Researcher: The target is the chaperone protein ClpB from Bacillota, possibly just one domain of it.

Target sequence: MFYKPLNKEAITTIVDLLMKELNSRLKENKLKCTLTPRAKAFIAEEGFDPVYGARPLKRYLQKTVETLIAKIIIKDDPKPDTEFIVDEKNGELFVKGH

Starting antibody Fv: VH: EVQLVQSGAEVKKPGASVKVSCKASGYIFTLYYIYWVRQAPGQGLEWIGEIEPYDGETNFNEKFKSRATLTVDTSTSTAYLELSSLRSEDTAVYYCARRQSETYWGQGTLVTVSS VL: DIQMTQSPSSLSASVGDRVTITCKASQNIYNVLAWFQQKPGKAPKGLIRSASTLESGVPSRFSGSGSGTDFTLTISSLQPEDFATYYCQQQYSLPLTFGQGTKVEIK

Predicted starting complex, target first:
């Protein structure tokens, strides 16, 4: 490993791209998901690694955010045009209002 | 809260093997790297290697690569270090640690190698 | 392998003193450096990551600075609970490596 590590701005841009991919899949069922600034910062911090780069970040988002959304979809069968707002508190991600 | 709880102290003879466990709680085990460090009596910290629990991939300090094995059991959220062909200079406290953002440490496991 | 050299190896200080510990990397590690505190018989405890980011629950009297090869840990007003050994660790490249430690003792 001998290249410049990604700065915080670059890491959050990667989170935005991964969320765009998630939302393209959610759009098929007329749903969408938004991260609060605190959730985005938390995911970027917890999921990125300077040695391994952004690879763990994608896994992190899939295993945390996507899992949260999937549980709600299965349990509640949300109405079309529902927006999931994911926030962070005390090191835990959650969907607001759930 | 994040916790790493290690197995108890071990006394071994030269040539034997030891396996130290590190049980994790308070976070999603597969999303964080676990590394192992040792500290000989009165000495500093020496990195042994690390494992990515998601897929079991490992990286080692070359010093230990031929004798160390790192594994995980995701069903119990437990990481393992096995060190073979023990010598007296392997006497140390062995620590597991979780990295990626903040670092959390296990309480340490004393391994004593004496004939 | 990236060598990490701390100085001083030990120091004596009084409660209330400003303490500065330095850590030098043998090559550029950008800001990918952590500081740990270790008390006798205890596991290390994280203080600072990414050279200057304070870990949760760490008192604000601790601060870190530096980038590239030269890094500094500062304790602005030493407290009785701060007498310990301090280690830096580069987290930029495998194998991960520690400085040799700096023991802070009561004068």
């Amino acid at each position: 490993m001998f290249y410049k590590p990604l700065n915080k701005e670059a890491i959050t841009t990667i989170v935005d791209l991964l969320m765009k991919e998630l939302n393209s899949r959610l759009k098929e069922n007329k749903l969408k998901c938004t991260l609060t600034p605190r959730a985005k910062a938390f995911i970027a911090e917890e999921g990125f690694d300077p040695v391994y780069g952004a690879r763990p970040l994608k896994r992190y988002l899939q295993k945390t955010v996507e899992t949260l959304i999937a549980k709600i979809i299965i349990k509640d069968d949300p109405k079309p045009d529902t927006e999931f707002i994911v926030d962070e508190k005390n090191g835990e991600l959650f969907v607001k209002g759930h | 809260e994040v916790q790493l709880v290690q197995s108890g102290a071990e006394v071994k003879k030269p040539g034997a093997s030891v396996k130290v466990s590190c049980k994790a709680s308070g976070y999603i085990f597969t999303l964080y790297y676990i590394y192992w460090v040792r500290q000989a009596p009165g000495q500093g910290l020496e990195w042994i290697g690390e494992i990515e629990p998601y897929d079991g991939e490992t990286n080692f300090n070359e010093k230990f690569k031929s004798r160390a094995t790192l594994t995980v059991d995701t069903s119990t959220s437990t990481a393992y270090l096995e060190l073979s062909s023990l010598r007296s200079e392997d006497t140390a406290v062995y620590y597991c640690a979780r990295r990626q953002s903040e670092t959390y440490w296990g309480q340490g496991t004393l391994v004593t190698v004496s004939s | 392998d990236i060598q990490m050299t701390q100085s001083p190896s030990s120091l004596s200080a009084s409660v209330g003193d400003r303490v500065t510990i330095t850590c030098k990397a043998s090559q550029n590690i950008y800001n990918v450096l952590a500081w740990f505190q270790q008390k006798p018989g205890k596991a290390p405890k994280g203080l600072i990551r990414s050279a200057s980011t304070l870990e949760s629950g760490v008192p604000s009297r601790f601060s870190g600075s530096g980038s590239g090869t030269d890094f500094t840990l500062t304790i602005s007003s030493l407290q009785p609970e701060d007498f310990a050994t301090y280690y830096c660790q580069q987290q930029y490249s495998l194998p991960l490596t520690f400085g040799q430690g700096t023991k802070v003792e009561i004068k």

Modeller: All structures and effects here are computed predictions, and none has been confirmed by experiment.

Researcher: Numbering each chain sequentially, what does heavy L31Y/Y32H/T103D do?

Modeller: It is expected to hurt badly. Originally, heavy Leu31 rests against target Tyr60 and Lys63, heavy Tyr32 hydrogen-bonds to target Glu46 and Tyr60, and heavy Thr103 makes no stable contact. The mutant has no reliable placement, so the damage can't be traced to one swap.

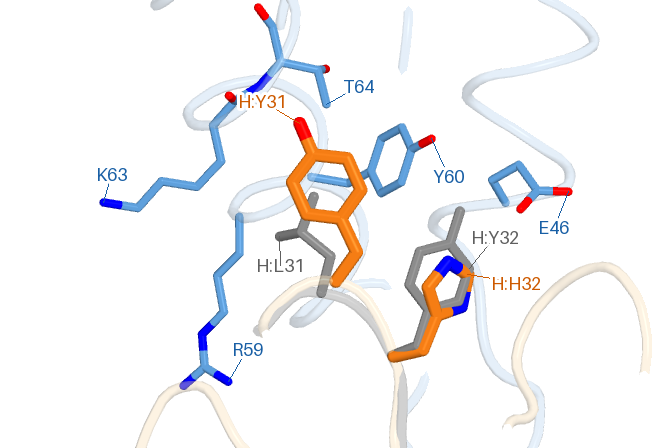
Heavy L31Y/Y32H overlaid on the earlier pose near target Glu46, Tyr60 and Lys63, with old side chains gray, new ones orange and target residues blue. Each close-up shows one of several predicted models, with close polar atoms joined by dashes; a bond that most other predictions lack is treated as absent in the text.

Researcher: And heavy S101H with light Y92K?

Modeller: That is expected to reduce affinity. Heavy His101 stays against target Glu45 and Glu46, though its hydrogen bond moves from Glu46 to the Glu45 backbone. Light Tyr92 bonds to the backbone of target Phe2 and Tyr3, whereas lysine only grazes target Val51. Heavy Tyr32 also loses its packing against target Tyr60.

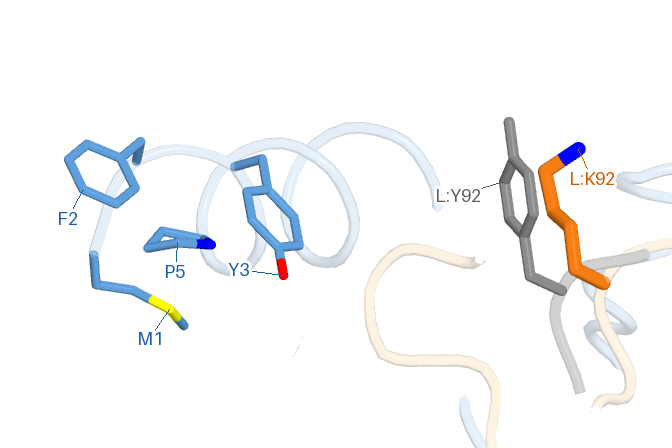
Light Y92K beside target Phe2, Tyr3 and Pro5.

Researcher: What about light Y92K alongside heavy E52Y/E102Y?

Modeller: This combination is expected to help, and becomes the working design. Heavy position 52 trades salt bridges with target Arg55 and Arg59 for a ring lying against Pro56 and Arg59, while heavy Glu57 picks up Arg55. Packing may therefore serve well here if a neighbour handles the charge, though no swap is isolated. Heavy 102 has no lasting contact either way, and light 92 again loses its backbone bonds, which appear dispensable.

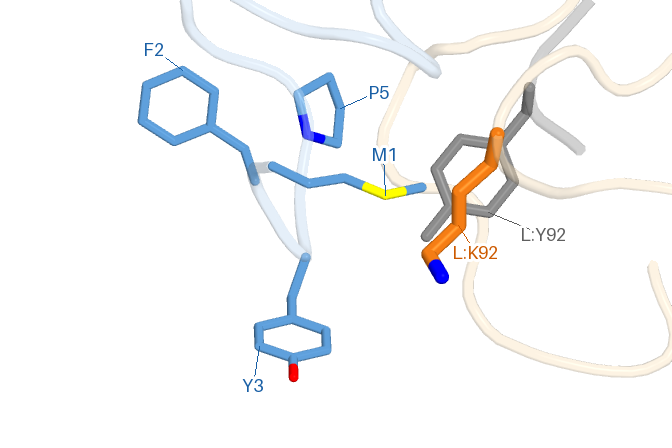
Light Y92K near target Met1, Phe2 and Tyr3.

Researcher: From there, how does heavy Y33T/S101T with light V32L fare?

Modeller: Affinity is expected to fall sharply, and the model finds no dependable binding mode. In the working design, heavy Tyr33 touches target Tyr52 and Pro56 and bonds to Arg55, heavy Ser101 bonds to target Glu46, and light Val32 meets target Pro50. Reshaping three contact points together may be too disruptive.

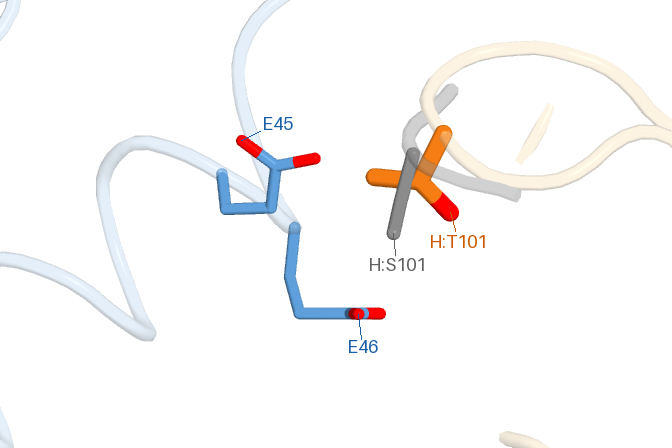
Heavy S101T next to target Glu45 and Glu46.

Researcher: What happens with heavy Y32K/S101H?

Modeller: The pair is expected to hurt. Heavy Lys32 forms a salt bridge with target Glu46 but gives up tyrosine's packing against target Tyr60. Heavy His101 makes much the same contacts as serine, and heavy Gln100 shifts its backbone partner from target Glu46 to Gly47. The charge pairing perhaps fails to repay the lost packing in this setting.

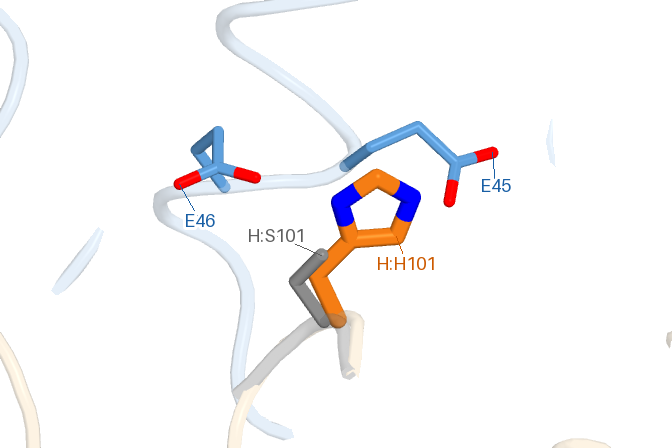
Heavy S101H alongside target Glu45 and Glu46.

Researcher: How about heavy L31Y with light K92N?

Modeller: A large drop in affinity is expected, with no trustworthy pose. Heavy Leu31 nestles against Arg59, Tyr60 and Lys63 on a target helix, while light Lys92 hardly reaches the target. That makes crowding by the bulkier tyrosine the likelier cause.

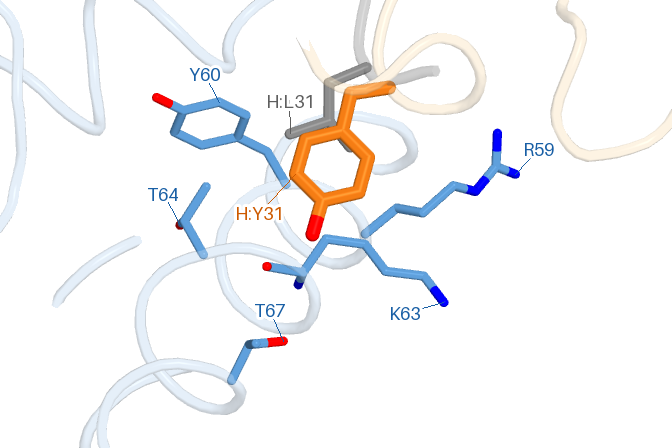
Heavy L31Y by target Arg59, Tyr60 and Lys63.

Researcher: And heavy L31Y/Y32H/S101A?

Modeller: This is also expected to hurt severely, and its placement is uncertain. Besides enlarging heavy 31, it alters both side chains that hydrogen-bond to target Glu46, heavy Tyr32 and Ser101. Alanine can't supply that bond, and histidine has less reach than tyrosine.

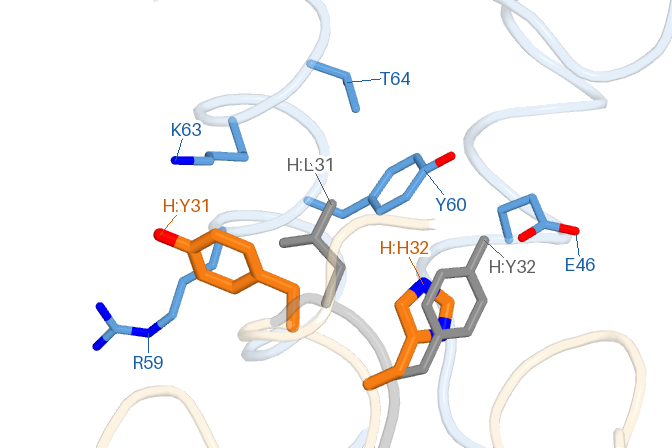
Heavy L31Y/Y32H facing target Glu46, Tyr60 and Lys63.

Researcher: What does heavy I28Y/S101D give?

Modeller: It is expected to reduce affinity greatly, leaving no credible complex. Heavy Ile28 only brushes target Lys63 and Thr64, but heavy Ser101 sits against target Glu45 and Glu46. An aspartate there would plausibly be repelled, though the tyrosine may contribute too.

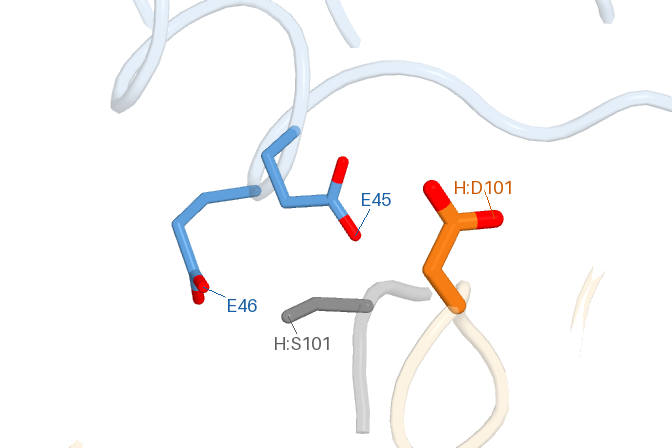
Heavy S101D overlaid on the earlier pose beside target Glu45 and Glu46.

Researcher: What of heavy Y33I with light Q91Y?

Modeller: These swaps are expected to enhance affinity, and both enter the working design. Heavy Ile33 keeps target Tyr52 and adds Asp49, relinquishing Pro56 and the hydrogen bond to Arg55. Light Gln91 only skims target Pro50 and Val51, whereas tyrosine packs against Pro50, as aromatic rings often do with proline. A closer fit to this target loop may outweigh the losses, which include heavy Asp55's salt bridge to target Arg55.

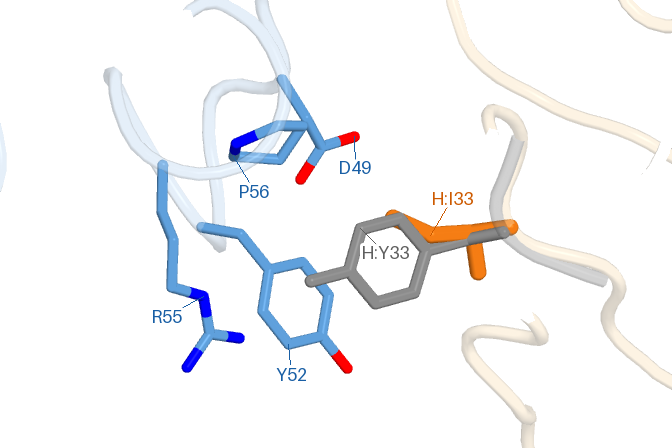
Heavy Y33I among target Asp49, Tyr52, Arg55 and Pro56.

Researcher: Suppose we take heavy Y54N/R99L with light R49L?

Modeller: That is expected to hurt considerably, and no convincing pose emerges. It removes two salt bridges, heavy Arg99 to target Asp49 and light Arg49 to target Glu45, and leucine can replace neither. It also takes away the heavy Tyr54 ring lying against target Arg59 and Lys63.

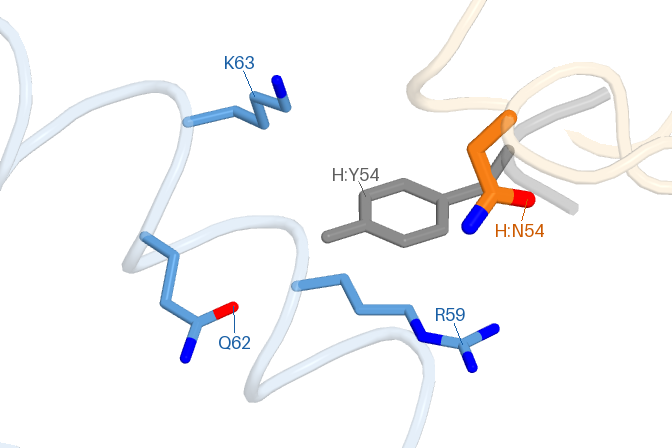
Heavy Y54N overlaid on the earlier pose near target Arg59 and Lys63.

Researcher: And heavy L31Y with light Y30N/Y91L?

Modeller: Expect much weaker affinity, again without a reliable structure. Light Tyr30 covers target Lys4 and Pro5, and light Tyr91 covers target Pro50, so two rings leave two prolines. Heavy L31Y, beside target Tyr60 and Lys63, is once more part of a poor mutant, though never on its own.

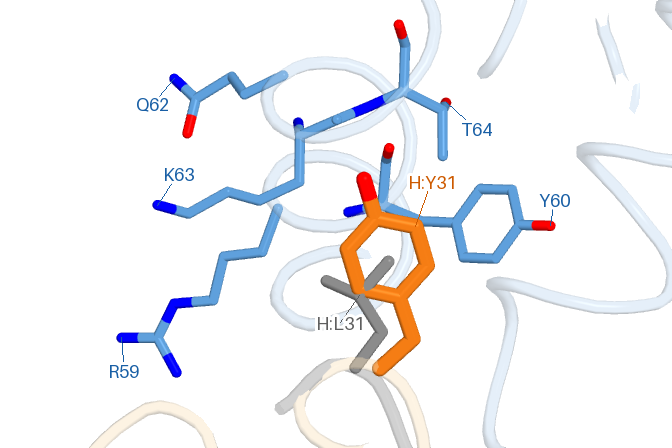
Heavy L31Y overlaid on the earlier pose by target Tyr60 and Lys63.

Researcher: What about light Y30H/Y91S?

Modeller: The expected harm is large here too, and the antibody can't be placed with confidence. With the heavy chain untouched, this suggests that at least one of these tyrosines matters. Histidine and serine offer less nonpolar surface to target Pro5 and Pro50.

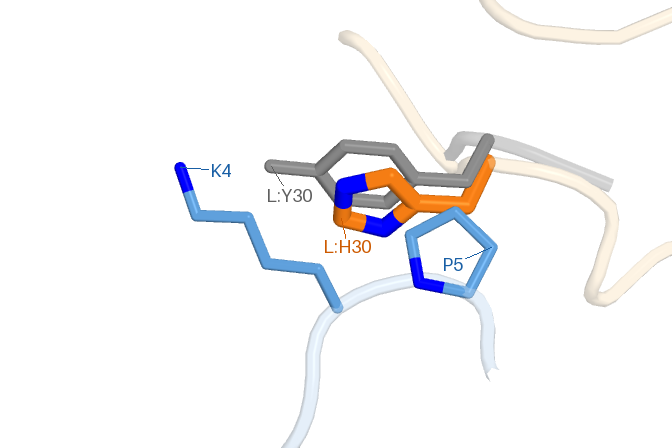
Light Y30H overlaid on the earlier pose next to target Lys4 and Pro5.

Researcher: How does heavy Y54S/Q100K come out?

Modeller: It is expected to reduce affinity steeply. Heavy Ser54 hydrogen-bonds to target Arg59, replacing tyrosine's packing against Arg59 and Lys63. Heavy Gln100 bonds to the target Glu46 backbone and touches Asp49; lysine instead bonds to the backbone of Glu45 and Phe48, forming no salt bridge. Heavy Tyr32, Ile33 and Tyr52 each lose some packing, so the new hydrogen bonds seem poor compensation.

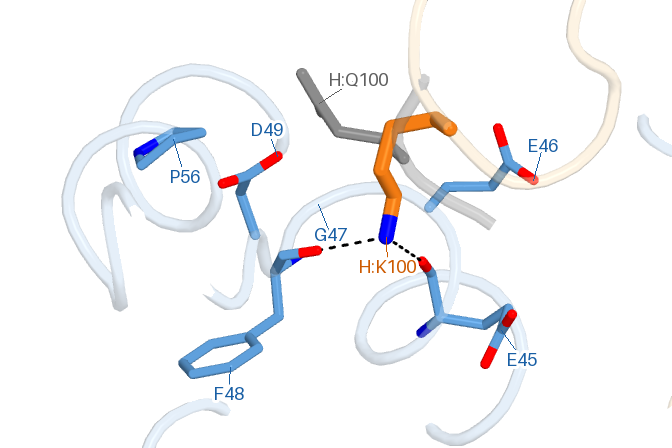
Heavy Q100K amid target Glu45, Glu46, Phe48 and Asp49.

Researcher: And heavy Y32K/Q100Y with light R49Y?

Modeller: This mutant is expected to hurt a great deal, and its pose is unreliable. All three original side chains hold one acidic stretch of the target: heavy Tyr32 bonds to Glu46, heavy Gln100 to its backbone, and light Arg49 pairs with Glu45. Two new rings may fit poorly there, and tyrosine can't keep the salt bridge.

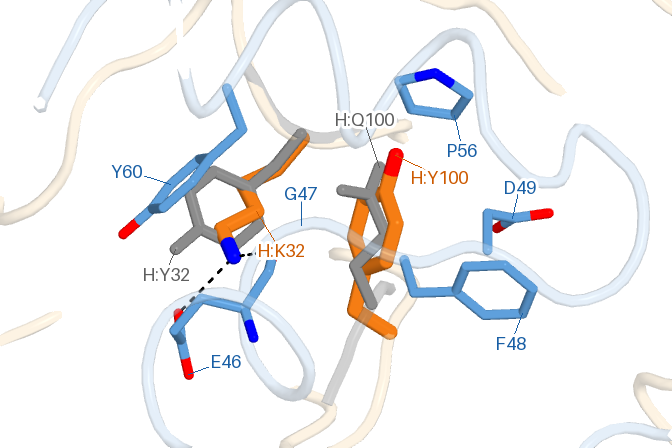
Heavy Q100Y/Y32K around target Glu46, Asp49 and Tyr60.

Researcher: What follows from heavy E57Y with light K92V?

Modeller: Affinity is expected to suffer heavily, with no clear binding mode. Light Lys92 makes only glancing contact with target Pro50 and Val51, but heavy Glu57 provides the remaining salt bridge to target Arg55. Leaving that arginine unpaired is a plausible cause.

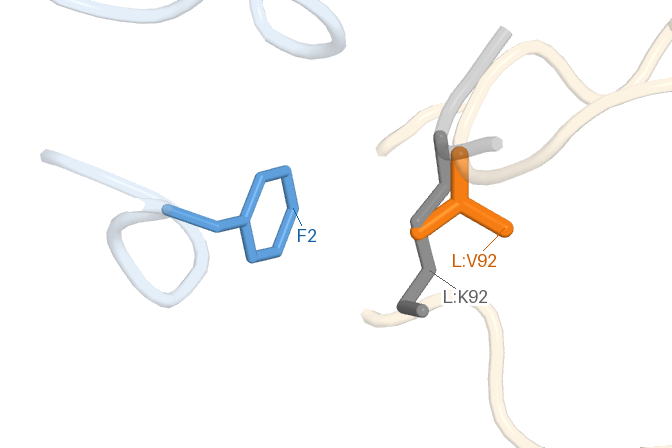
Light K92V overlaid on the earlier pose near target Phe2.

Researcher: What does heavy Y32K/S101H do in the current working design?

Modeller: Now it is expected to help, and it is carried forward. Heavy Lys32 again exchanges packing against target Tyr60 for a salt bridge with Glu46. This time heavy His101, beyond keeping serine's contacts, reaches target Phe42 and makes a backbone-to-backbone hydrogen bond with Glu45, and heavy Leu31 regains target Arg59. Only heavy Y33I and light Q91Y separate this from the earlier attempt, so they may let the loops settle differently.

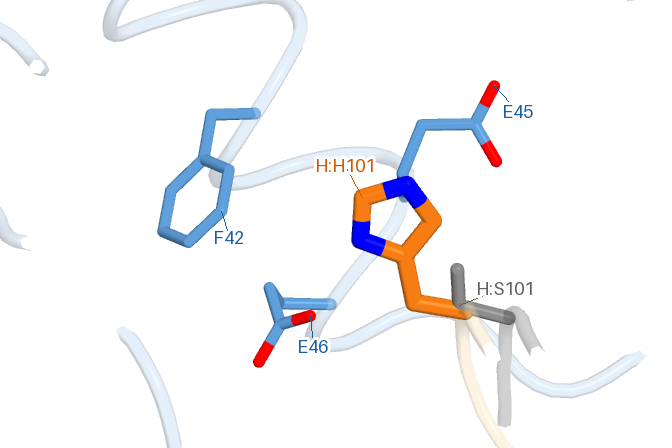
Heavy S101H against target Phe42, Glu45 and Glu46.

Researcher: And heavy Y52D with light Y30V?

Modeller: They are expected to reduce affinity, so the working design stands. Heavy Asp52 forms a salt bridge with target Arg59 but loses tyrosine's packing against Pro56 and Arg59. Light position 30 moves from target Pro5 to Tyr3, and heavy Ile33 slips off target Asp49. Once again, an added charge pair doesn't appear to cover the lost packing.

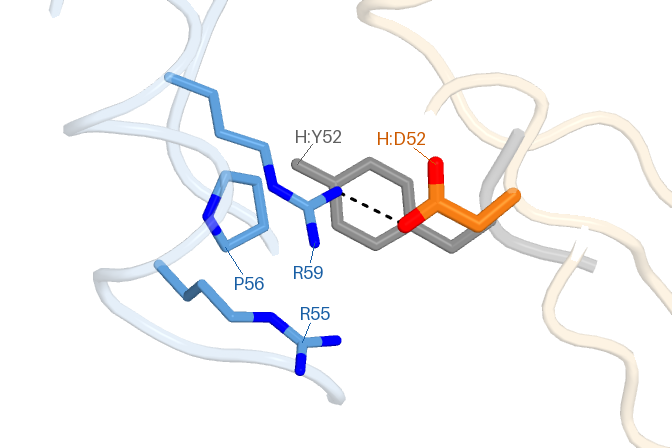
Heavy Y52D near target Arg55, Pro56 and Arg59.

Researcher: Which design is best overall?

Modeller: The one carrying heavy Y32K/Y33I/E52Y/S101H/E102Y and light Q91Y/Y92K. Its interface is confidently modelled, and it is expected to enhance affinity greatly over the start.

Final sequence: VH: EVQLVQSGAEVKKPGASVKVSCKASGYIFTLKIIYWVRQAPGQGLEWIGEIYPYDGETNFNEKFKSRATLTVDTSTSTAYLELSSLRSEDTAVYYCARRQHYTYWGQGTLVTVSS VL: DIQMTQSPSSLSASVGDRVTITCKASQNIYNVLAWFQQKPGKAPKGLIRSASTLESGVPSRFSGSGSGTDFTLTISSLQPEDFATYYCQQYKSLPLTFGQGTKVEIK

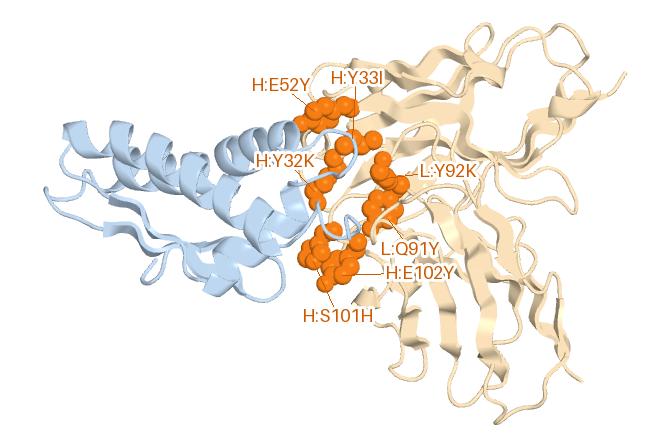
The whole final complex, with the target pale blue, the binder pale orange and side chains changed from the start as orange spheres.

Researcher: So what does this target want from a binder?

Modeller: The predictions favor positive or hydrogen-bonding side chains opposite target Glu45, Glu46 and Asp49: heavy Lys32, Arg99, Gln100 and His101, plus light Arg49. The heavy lysine and histidine pay off only with heavy Ile33 and light Tyr91 present. Opposite target Arg55 and Arg59, they favor acids at heavy 55 and 57, with tyrosines at heavy 52 and 54 for packing and leucine at heavy 31.

The target's Pro50, Val51 and Tyr52 suit nonpolar partners in light Tyr91, light Leu94 and heavy Ile33, while heavy Glu50 and Asn59 hydrogen-bond to that tyrosine. Target Pro5 suits a ring at light 30.

The predictions argue against tyrosine at heavy 31, an acid at heavy 101, stripping the salt bridges to target Glu45, Asp49 or Arg55, and shrinking the tyrosines at heavy 52 and 54 or light 30 and 91. Since every mutant combines swaps, each of these preferences is an inference.